# Side-chain swaps in a minibinder against a bacterial four helix bundle protein

The target, a four helix bundle protein from the bacterial candidate phyla: MNNCLVKNFYDLEVWKEAHKLILEIYKIIKTFPKEERFGIIEQLRRAGTSITANIAEGFGRYHFKDKIKFYYQSRGSLLEVQNFLLLSKDLGYINTEKYNECEKKIDGIKKLTNGLINSISKQIN

The starting design, a 91-residue minibinder: SREEEIEQAALYALILVVEKAVRLDEDEPEEKKYEAMRRIVREVLGKILGLSEEEIEELASAFMRVKRNGSKEDKSELFSLLVKYVERALQ

Folding the sequences together gives this model.
């Protein structure tokens, strides 16, 4: 008789969609030049993994004020990913079609994250 | 504590509906948006919270008021309703 609405952070749609994006980023950066190992590759890896890490941490926080800080941080990391993917496109490391696919995922995640933030922010005293 | 568990469950109920509602077309006529919100509430919360059709309509209206205006009062009313139905379901 487990009627929990949400059992874990990976049940959240925002987490699932962000996780899919991170998996795609890991595939993409495998094709990047070796000189980017400590440049764009490292930055995309860091920013990408921060998206879901912050969602998971916000999920684990009890107080709404604590939760929302992590969700804001997740949104910031999502924008960093978009920034570095755009740079990667302009440097020729990914083509426009691949960038557009990622941008669609990013837009969906933005909407989910903003919805989550807006819902929580109005419950804070 | 029991109160804390209820509040967390109410927050998760809110999140589940919001995640589905993100996809609603803002350009649709209001009646179609209300109909879509009723479907979302029924699908997401109906069985889990044991909601009647009247209670589904009440929640859908509250969600739509929050989505439309977003006033502090509308949000407080919505959360209070979710707390009520979650508390009932956990008894």
């Amino acid at each position: 008789m487990n009627n929990c609405l949400v059992k874990n952070f990976y049940d959240l749609e925002v987490w699932k969609e962000a996780h899919k994006l991170i998996l795609e980023i890991y595939k993409i950066i495998k094709t990047f030049p070796k000189e980017e190992r400590f440049g764009i590759i490292e930055q995309l890896r860091r920013a990408g993994t921060s998206i879901t890490a912050n969602i998971a941490e916000g999920f684990g926080r009890y107080h709404f004020k604590d939760k929302i800080k992590f969700y804001y941080q997740s949104r910031g990391s999502l924008l960093e990913v978009q920034n570095f993917l755009l740079l990667s496109k302009d440097l020729g490391y990914i083509n426009t079609e691949k960038y557009n696919e990622c941008e669609k995922k990013i837009d969906g995640i933005k909407k989910l994250t903003n919805g989550l933030i807006n819902s929580i922010s109005k419950q804070i005293n | 504590s029991r109160e804390e568990e209820i509040e967390q469950a109410a927050l998760y109920a809110l999140i589940l509906v919001v995640e589905k509602a993100v996809r609603l077309d803002e350009d649709e006529p209001e009646e179609k948006k209300y109909e879509a919100m009723r479907r979302i509430v029924r699908e997401v919360l109906g069985k889990i919270l044991g909601l009647s059709e009247e209670e589904i309509e009440e929640l859908a209206s509250a969600f739509m008021r929050v989505k439309r205006n977003g006033s502090k009062e509308d949000k407080s009313e919505l959360f209070s309703l979710l707390v009520k139905y979650v508390e009932r379901a956990l008894q």

The site spans the target's N-terminal stretch, a patch around Phe59 to Lys67, and its C-terminal helix and tail from Lys111 to Asn125. The binder lays helix 1 across it, with helix 4 near the tail.

All structures and binding effects here are computed, not measured. Each round makes a pair of swaps in the best design so far, the parent.

## Round 1: L14F and L45Y

L14F with L45Y is classed as lowering predicted affinity. In the parent, binder Leu14 rests on target Ser119, and Leu45 grazes target Leu5. Two aromatic rings may crowd these spots, but the variant has no reliable pose to show it.

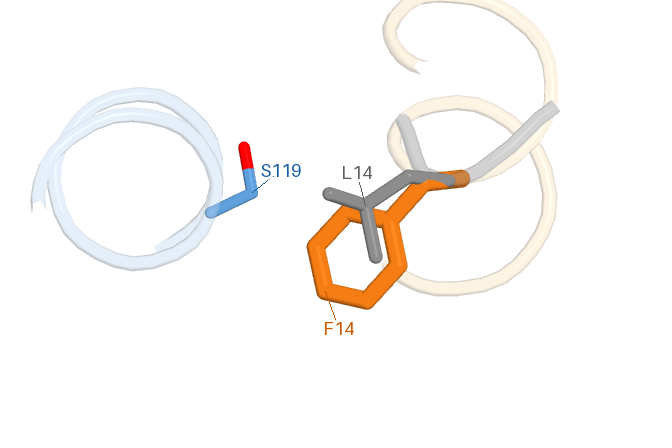
L14F beside target Ser119, with the old side chain gray, the new one orange and target residues blue. In every panel, a dashed line is a polar contact in that particular model; the text follows the consensus of the predictions, so the two can differ.

## Round 2: E7I and V18T

E7I and V18T leave a weaker predicted binder, with an uncertain pose. Binder Glu7 has no lasting contact, while Val18 sits on target Gly115. Glycine leaves a bare patch of helix, which plausibly suits valine's methyl groups better than threonine's hydroxyl.

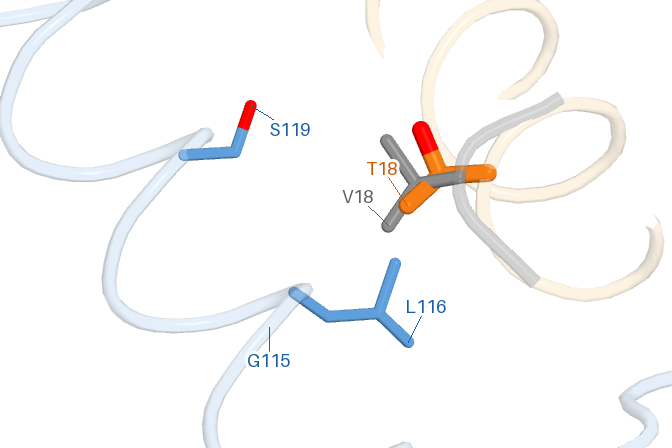
V18T near target Gly115, Leu116 and Ser119.

## Round 3: Y12E and F79L

If the binder takes on Y12E and F79L, its engagement will likely be severely impaired. The parent's Tyr12 lies against target Val6 and Phe59, and its Phe79 against target Phe64 and Gln123. No dependable pose emerges. Losing both rings, one to a charge, probably removes too much nonpolar contact.

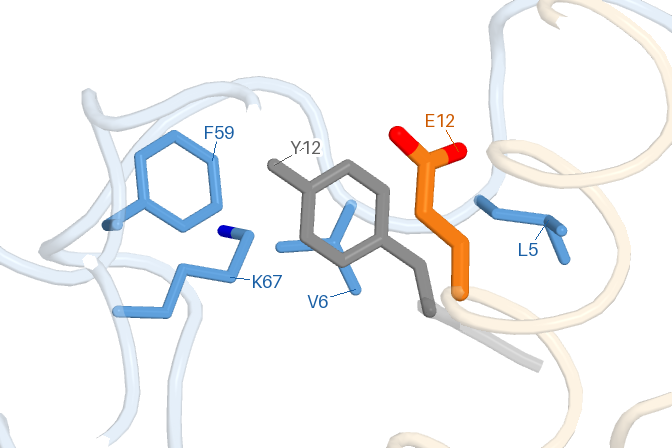
Y12E among target Leu5, Val6, Phe59 and Lys67.

## Round 4: K72R and K75Y

Predicted affinity after K72R and K75Y is greatly improved, and this becomes the parent. Binder Lys72 had no stable partner, but arginine lies along target Lys122 and hydrogen-bonds to the backbone of Lys122 and Ile124. Binder Lys75 met only Lys122, whereas tyrosine also covers target Asn118 and Ser119. The backbone of binder Gly70 gains a bond to Lys122 too.

Arginine's forked tip suits exposed carbonyls, and a flat ring can cover a helix surface, so both swaps may contribute.

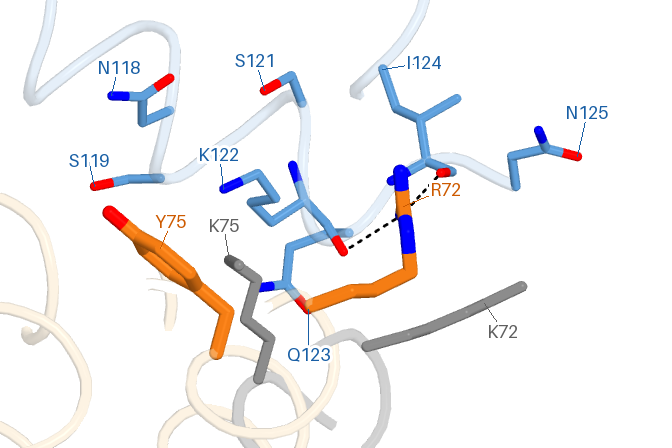
K75Y and K72R along target Asn118, Ser119, Lys122 and Ile124.

## Round 5: Q8K and Y12F

The Q8K, Y12F variant is predicted to be affinity-lowering. Binder Gln8 and Tyr12 both hydrogen-bond to target Lys67 in the parent, and Tyr12 also bonds to the target's Phe59 backbone. Lys8 merely brushes target Val6, while Phe12 nestles against target Leu5, Lys7, Leu12 and Phe59. Neither can accept a hydrogen bond from Lys67, which may explain the drop.

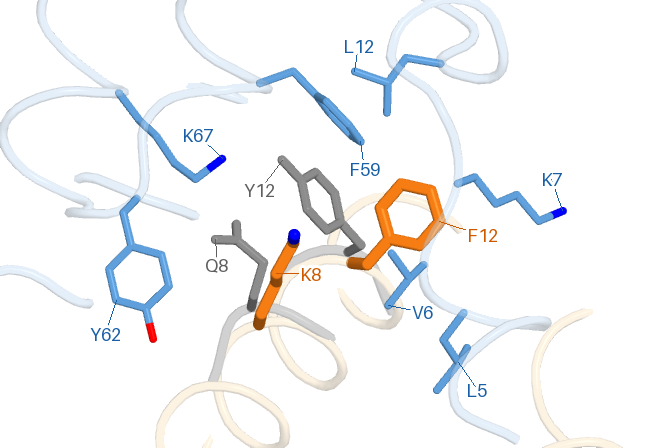
Y12F and Q8K near target Val6, Phe59, Tyr62 and Lys67.

## Round 6: L14R and Y75K

With L14R and Y75K, modelled binding strength shrinks sharply, and the pose is unresolved. Both binder positions contact target Ser119 in the parent. The swaps remove the ring over Asn118 to Lys122 and put two positive charges near that target lysine, a likely mismatch.

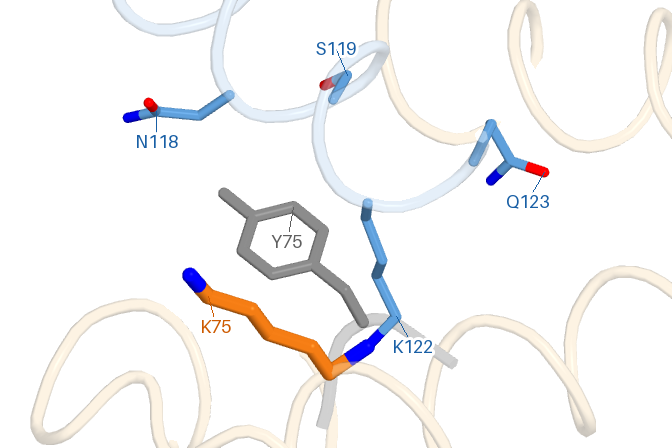
Y75K beside target Asn118, Ser119, Lys122 and Gln123.

## Round 7: Y12F and R72E

Y12F with R72E is classed as strongly reducing predicted affinity. Binder Phe12 keeps target Val6 and Phe59 but lacks the hydroxyl's bonds. Binder Glu72 only skims target Asn125, and Gly70 loses its bond to target Lys122. Glutamate cannot donate hydrogen bonds to backbone carbonyls, which probably makes this fall steeper than round 5's.

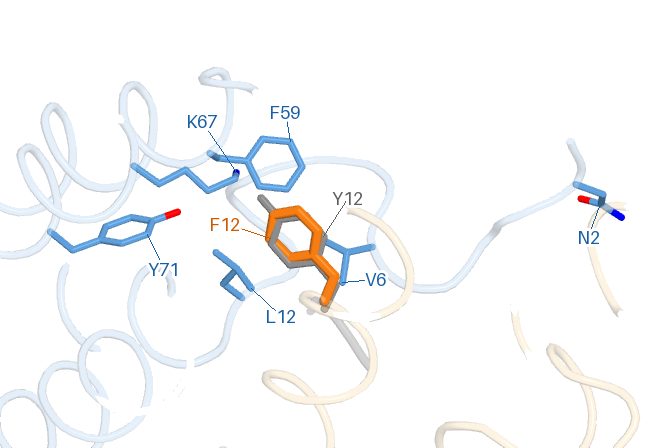
Y12F near target Val6, Phe59, Lys67 and Tyr71.

## Round 8: E7H and R72Q

E7H and R72Q give a weaker binder in the prediction. Binder position 7 hardly reaches target Phe64 either way. Gln72 keeps its contact and backbone bond with target Lys122 but misses Ile124, suggesting that a shorter, neutral donor does only part of arginine's job.

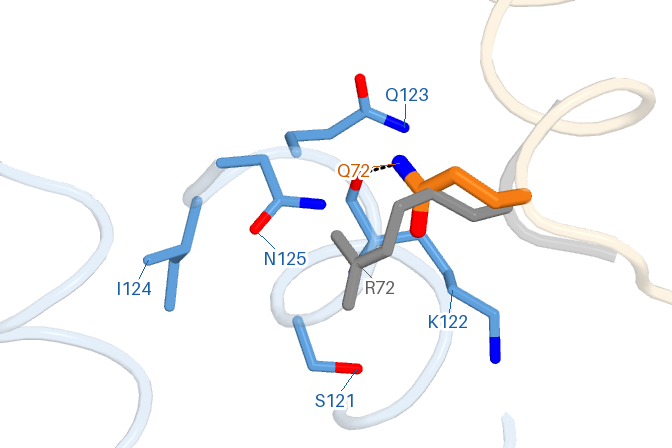
R72Q beside target Lys122, Gln123 and Ile124.

## Round 9: A13L and A89K

With A13L and A89K, engagement will likely be enhanced, and both swaps are carried forward. Binder Leu13 only grazes target Leu5, as alanine did, and Lys89 newly brushes it. Nearby, binder Ala9 and Tyr12 gain contact with Leu5, and Tyr12 with target Lys7. Meanwhile Tyr12 loses its Lys67 bond, and binder Leu16 leaves target Leu5 and Val6.

The target's N-terminal stretch seems to resettle, though the contacts don't clearly explain the gain.

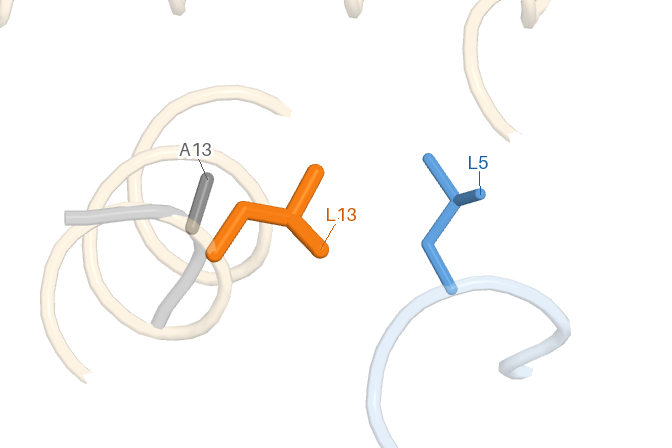
A13L next to target Leu5.

## Round 10: Y12L and F79Y

Computed affinity after Y12L and F79Y is much reduced. Binder Tyr12 touches target Leu5, Val6, Lys7, Leu12 and Phe59, but leucine keeps only Lys7. Binder Ala9 and Val86 also lose Leu5. Tyr79 retains phenylalanine's partners, so the likelier cause is leucine underfilling the space at position 12.

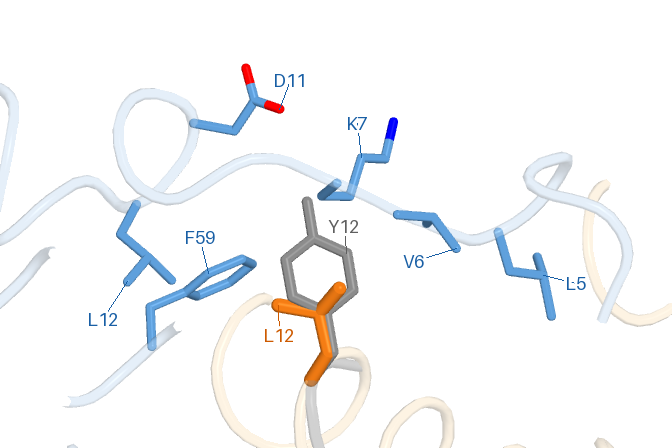
Y12L among target Leu5, Val6, Lys7, Leu12 and Phe59.

## Round 11: L14Q and S76K

The L14Q, S76K variant is predicted to be affinity-enhancing and becomes the parent. Binder Leu14 simply leaned on target Ser119, while glutamine hydrogen-bonds to it, a natural pairing of amide and hydroxyl. Binder Ser76 had no regular contact, and lysine lightly touches target Lys122, Gln123 and Asn125. Bonds also form from binder Gln8 to target Lys67, and from the binder's Tyr75 backbone to target Gln123.

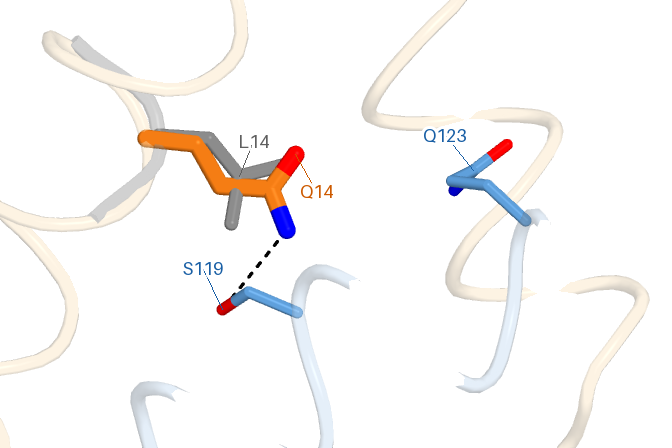
L14Q beside target Ser119 and Gln123.

## Round 12: F79Y and L90A

For F79Y with L90A, predicted binding strength shrinks. Binder Tyr79 again keeps target Phe64 and Gln123. Binder Leu90 covered target Leu5, but alanine meets Met1 instead. Binder Ala9, Tyr12 and Val86 lose Leu5 too, as Tyr12 picks up bonds to target Lys67 and Tyr71. Undoing the cluster around Leu5 looks costly, though the new hydroxyl at 79 may share the blame.

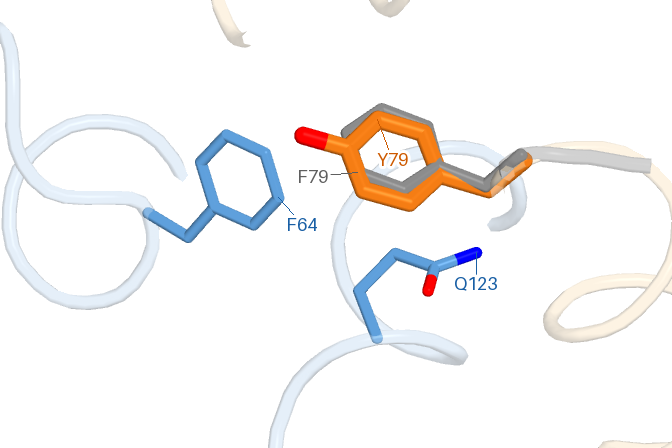
F79Y against target Phe64 and Gln123.

## Round 13: E19I and L49E

E19I with L49E is classed as heavily reducing predicted affinity, and no trustworthy pose results. The parent's Glu19 hydrogen-bonds to the backbone of target Glu13 and Val14 and touches target Leu12 and Leu112. A carboxylate suits the free backbone NH groups at the start of a helix, which isoleucine cannot satisfy. L49E also puts a charge where binder leucine grazed target Leu5.

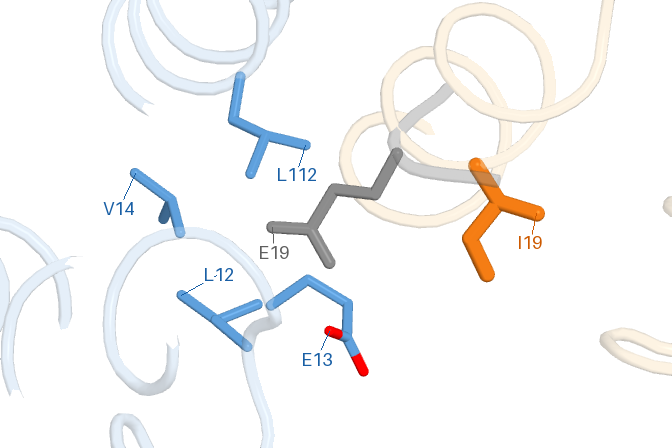
E19I, laid onto the parent's pose, near target Leu12, Glu13, Val14 and Leu112.

## Round 14: I6V and Y75E

I6V and Y75E leave a far weaker predicted binder. Binder position 6 stays off the target. Glu75 keeps only target Lys122, giving up Asn118, Ser119 and the bond to Gln123. Binder Gln14 and Arg72 lose their hydrogen bonds as well. With either charge at 75 faring poorly, the ring seems to brace this whole corner.

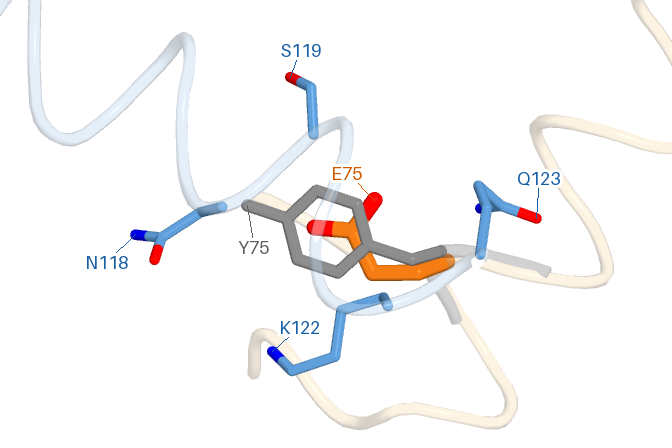
Y75E beside target Asn118, Ser119, Lys122 and Gln123.

## Round 15: L11M and L16M

If the binder takes on L11M and L16M, engagement will likely be about preserved, so the parent stays. Binder Met11 keeps target Phe64, Ser119 and Ile120 but drops Lys67. Position 16 trades a glancing touch on target Leu12 for one on Asp11. Although binder Gln8, Gly70 and Lys89 shed contacts, methionine appears a fair nonpolar stand-in.

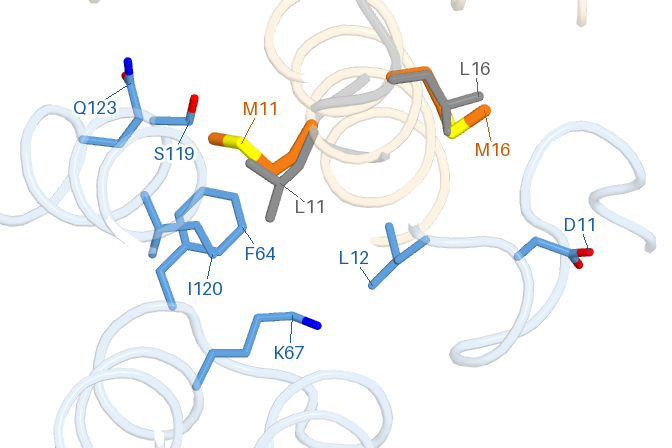
L11M and L16M near target Asp11, Leu12, Phe64, Ser119 and Ile120.

## Round 16: Q14L and F79H

Predicted affinity after Q14L and F79H is reduced. Binder Leu14 touches target Ser119 without the hydrogen bond. His79 bonds to target Gln123 but leaves Phe64. Binder Lys76 gains a hold on the target's tail, while Gln8 and Tyr75 lose bonds and Leu11 slips off Ser119. The new polar contacts apparently don't repay these losses.

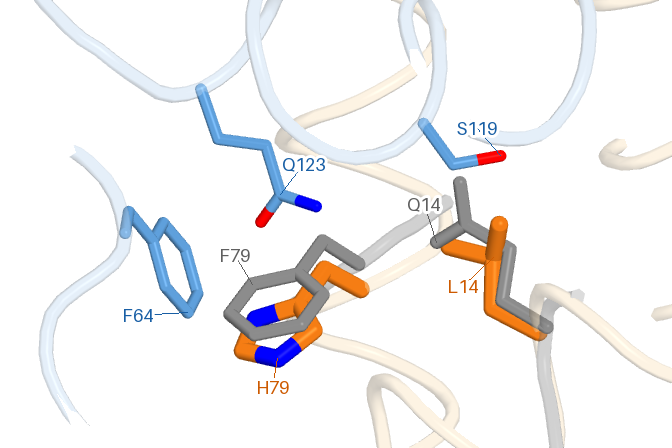
F79H and Q14L near target Phe64, Ser119 and Gln123.

## Round 17: Q8N and K76S

The Q8N, K76S variant is predicted to be roughly affinity-preserving and is not kept. Binder Asn8 retains the bond to the target's Tyr62 backbone but misses Lys67, while Ser76 just brushes target Gln123. Binder Ser1 and Glu4 gain bonds to target Tyr62 and His63, perhaps offsetting losses at binder Gly70, Tyr75 and Lys89. Lys76 looks dispensable, hinting that Gln14 drives round 11's gain.

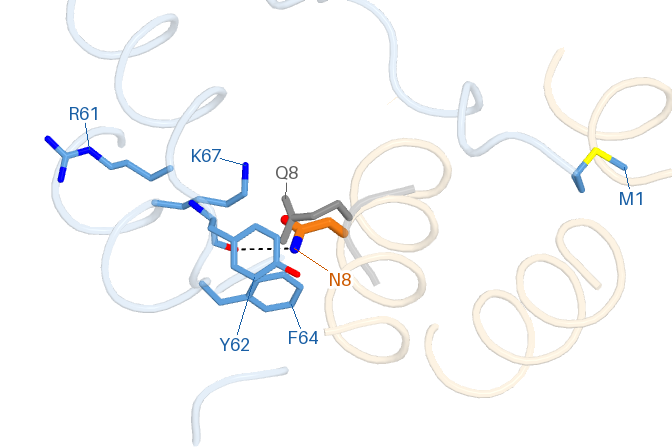
Q8N near target Tyr62, Phe64 and Lys67.

## What the target wants

The best design comes from round 11 and carries A13L, L14Q, K72R, K75Y, S76K and A89K. It has a confidently modelled interface and is predicted to bind far better than the start.

Its sequence: SREEEIEQAALYLQILVVEKAVRLDEDEPEEKKYEAMRRIVREVLGKILGLSEEEIEELASAFMRVKRNGSREDYKELFSLLVKYVERKLQ

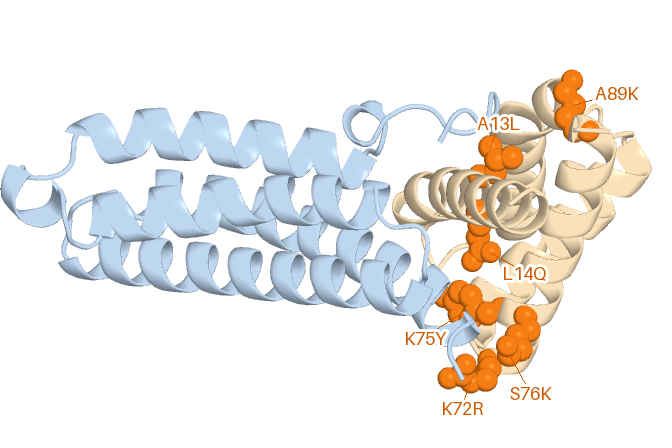
The final complex, with the target pale blue, the binder pale orange and side chains that differ from the start as orange spheres.

Since swaps come in pairs, each preference is an inference. At the target's C-terminal end, the predictions favor binder Tyr75 spread over the helix, Arg72 donating hydrogen bonds to the tail's backbone, and Gln14 paired with Ser119.

Elsewhere on helix 1, they favor Tyr12 against target Val6 and Phe59, Glu19 bonded to the target's backbone, and an amide at 8. Nonpolar side chains suit 11 and 18, while the untested Ile15 and Val22 extend that face. On helix 4, they favor Phe79 against target Phe64, and Leu90 in the cluster around target Leu5.

The predictions argue against a charge at binder position 75, an acid or shorter donor at 72, and phenylalanine or arginine at 14. They also discourage shrinking Tyr12 or removing its hydroxyl, replacing Phe79, and making position 19 nonpolar.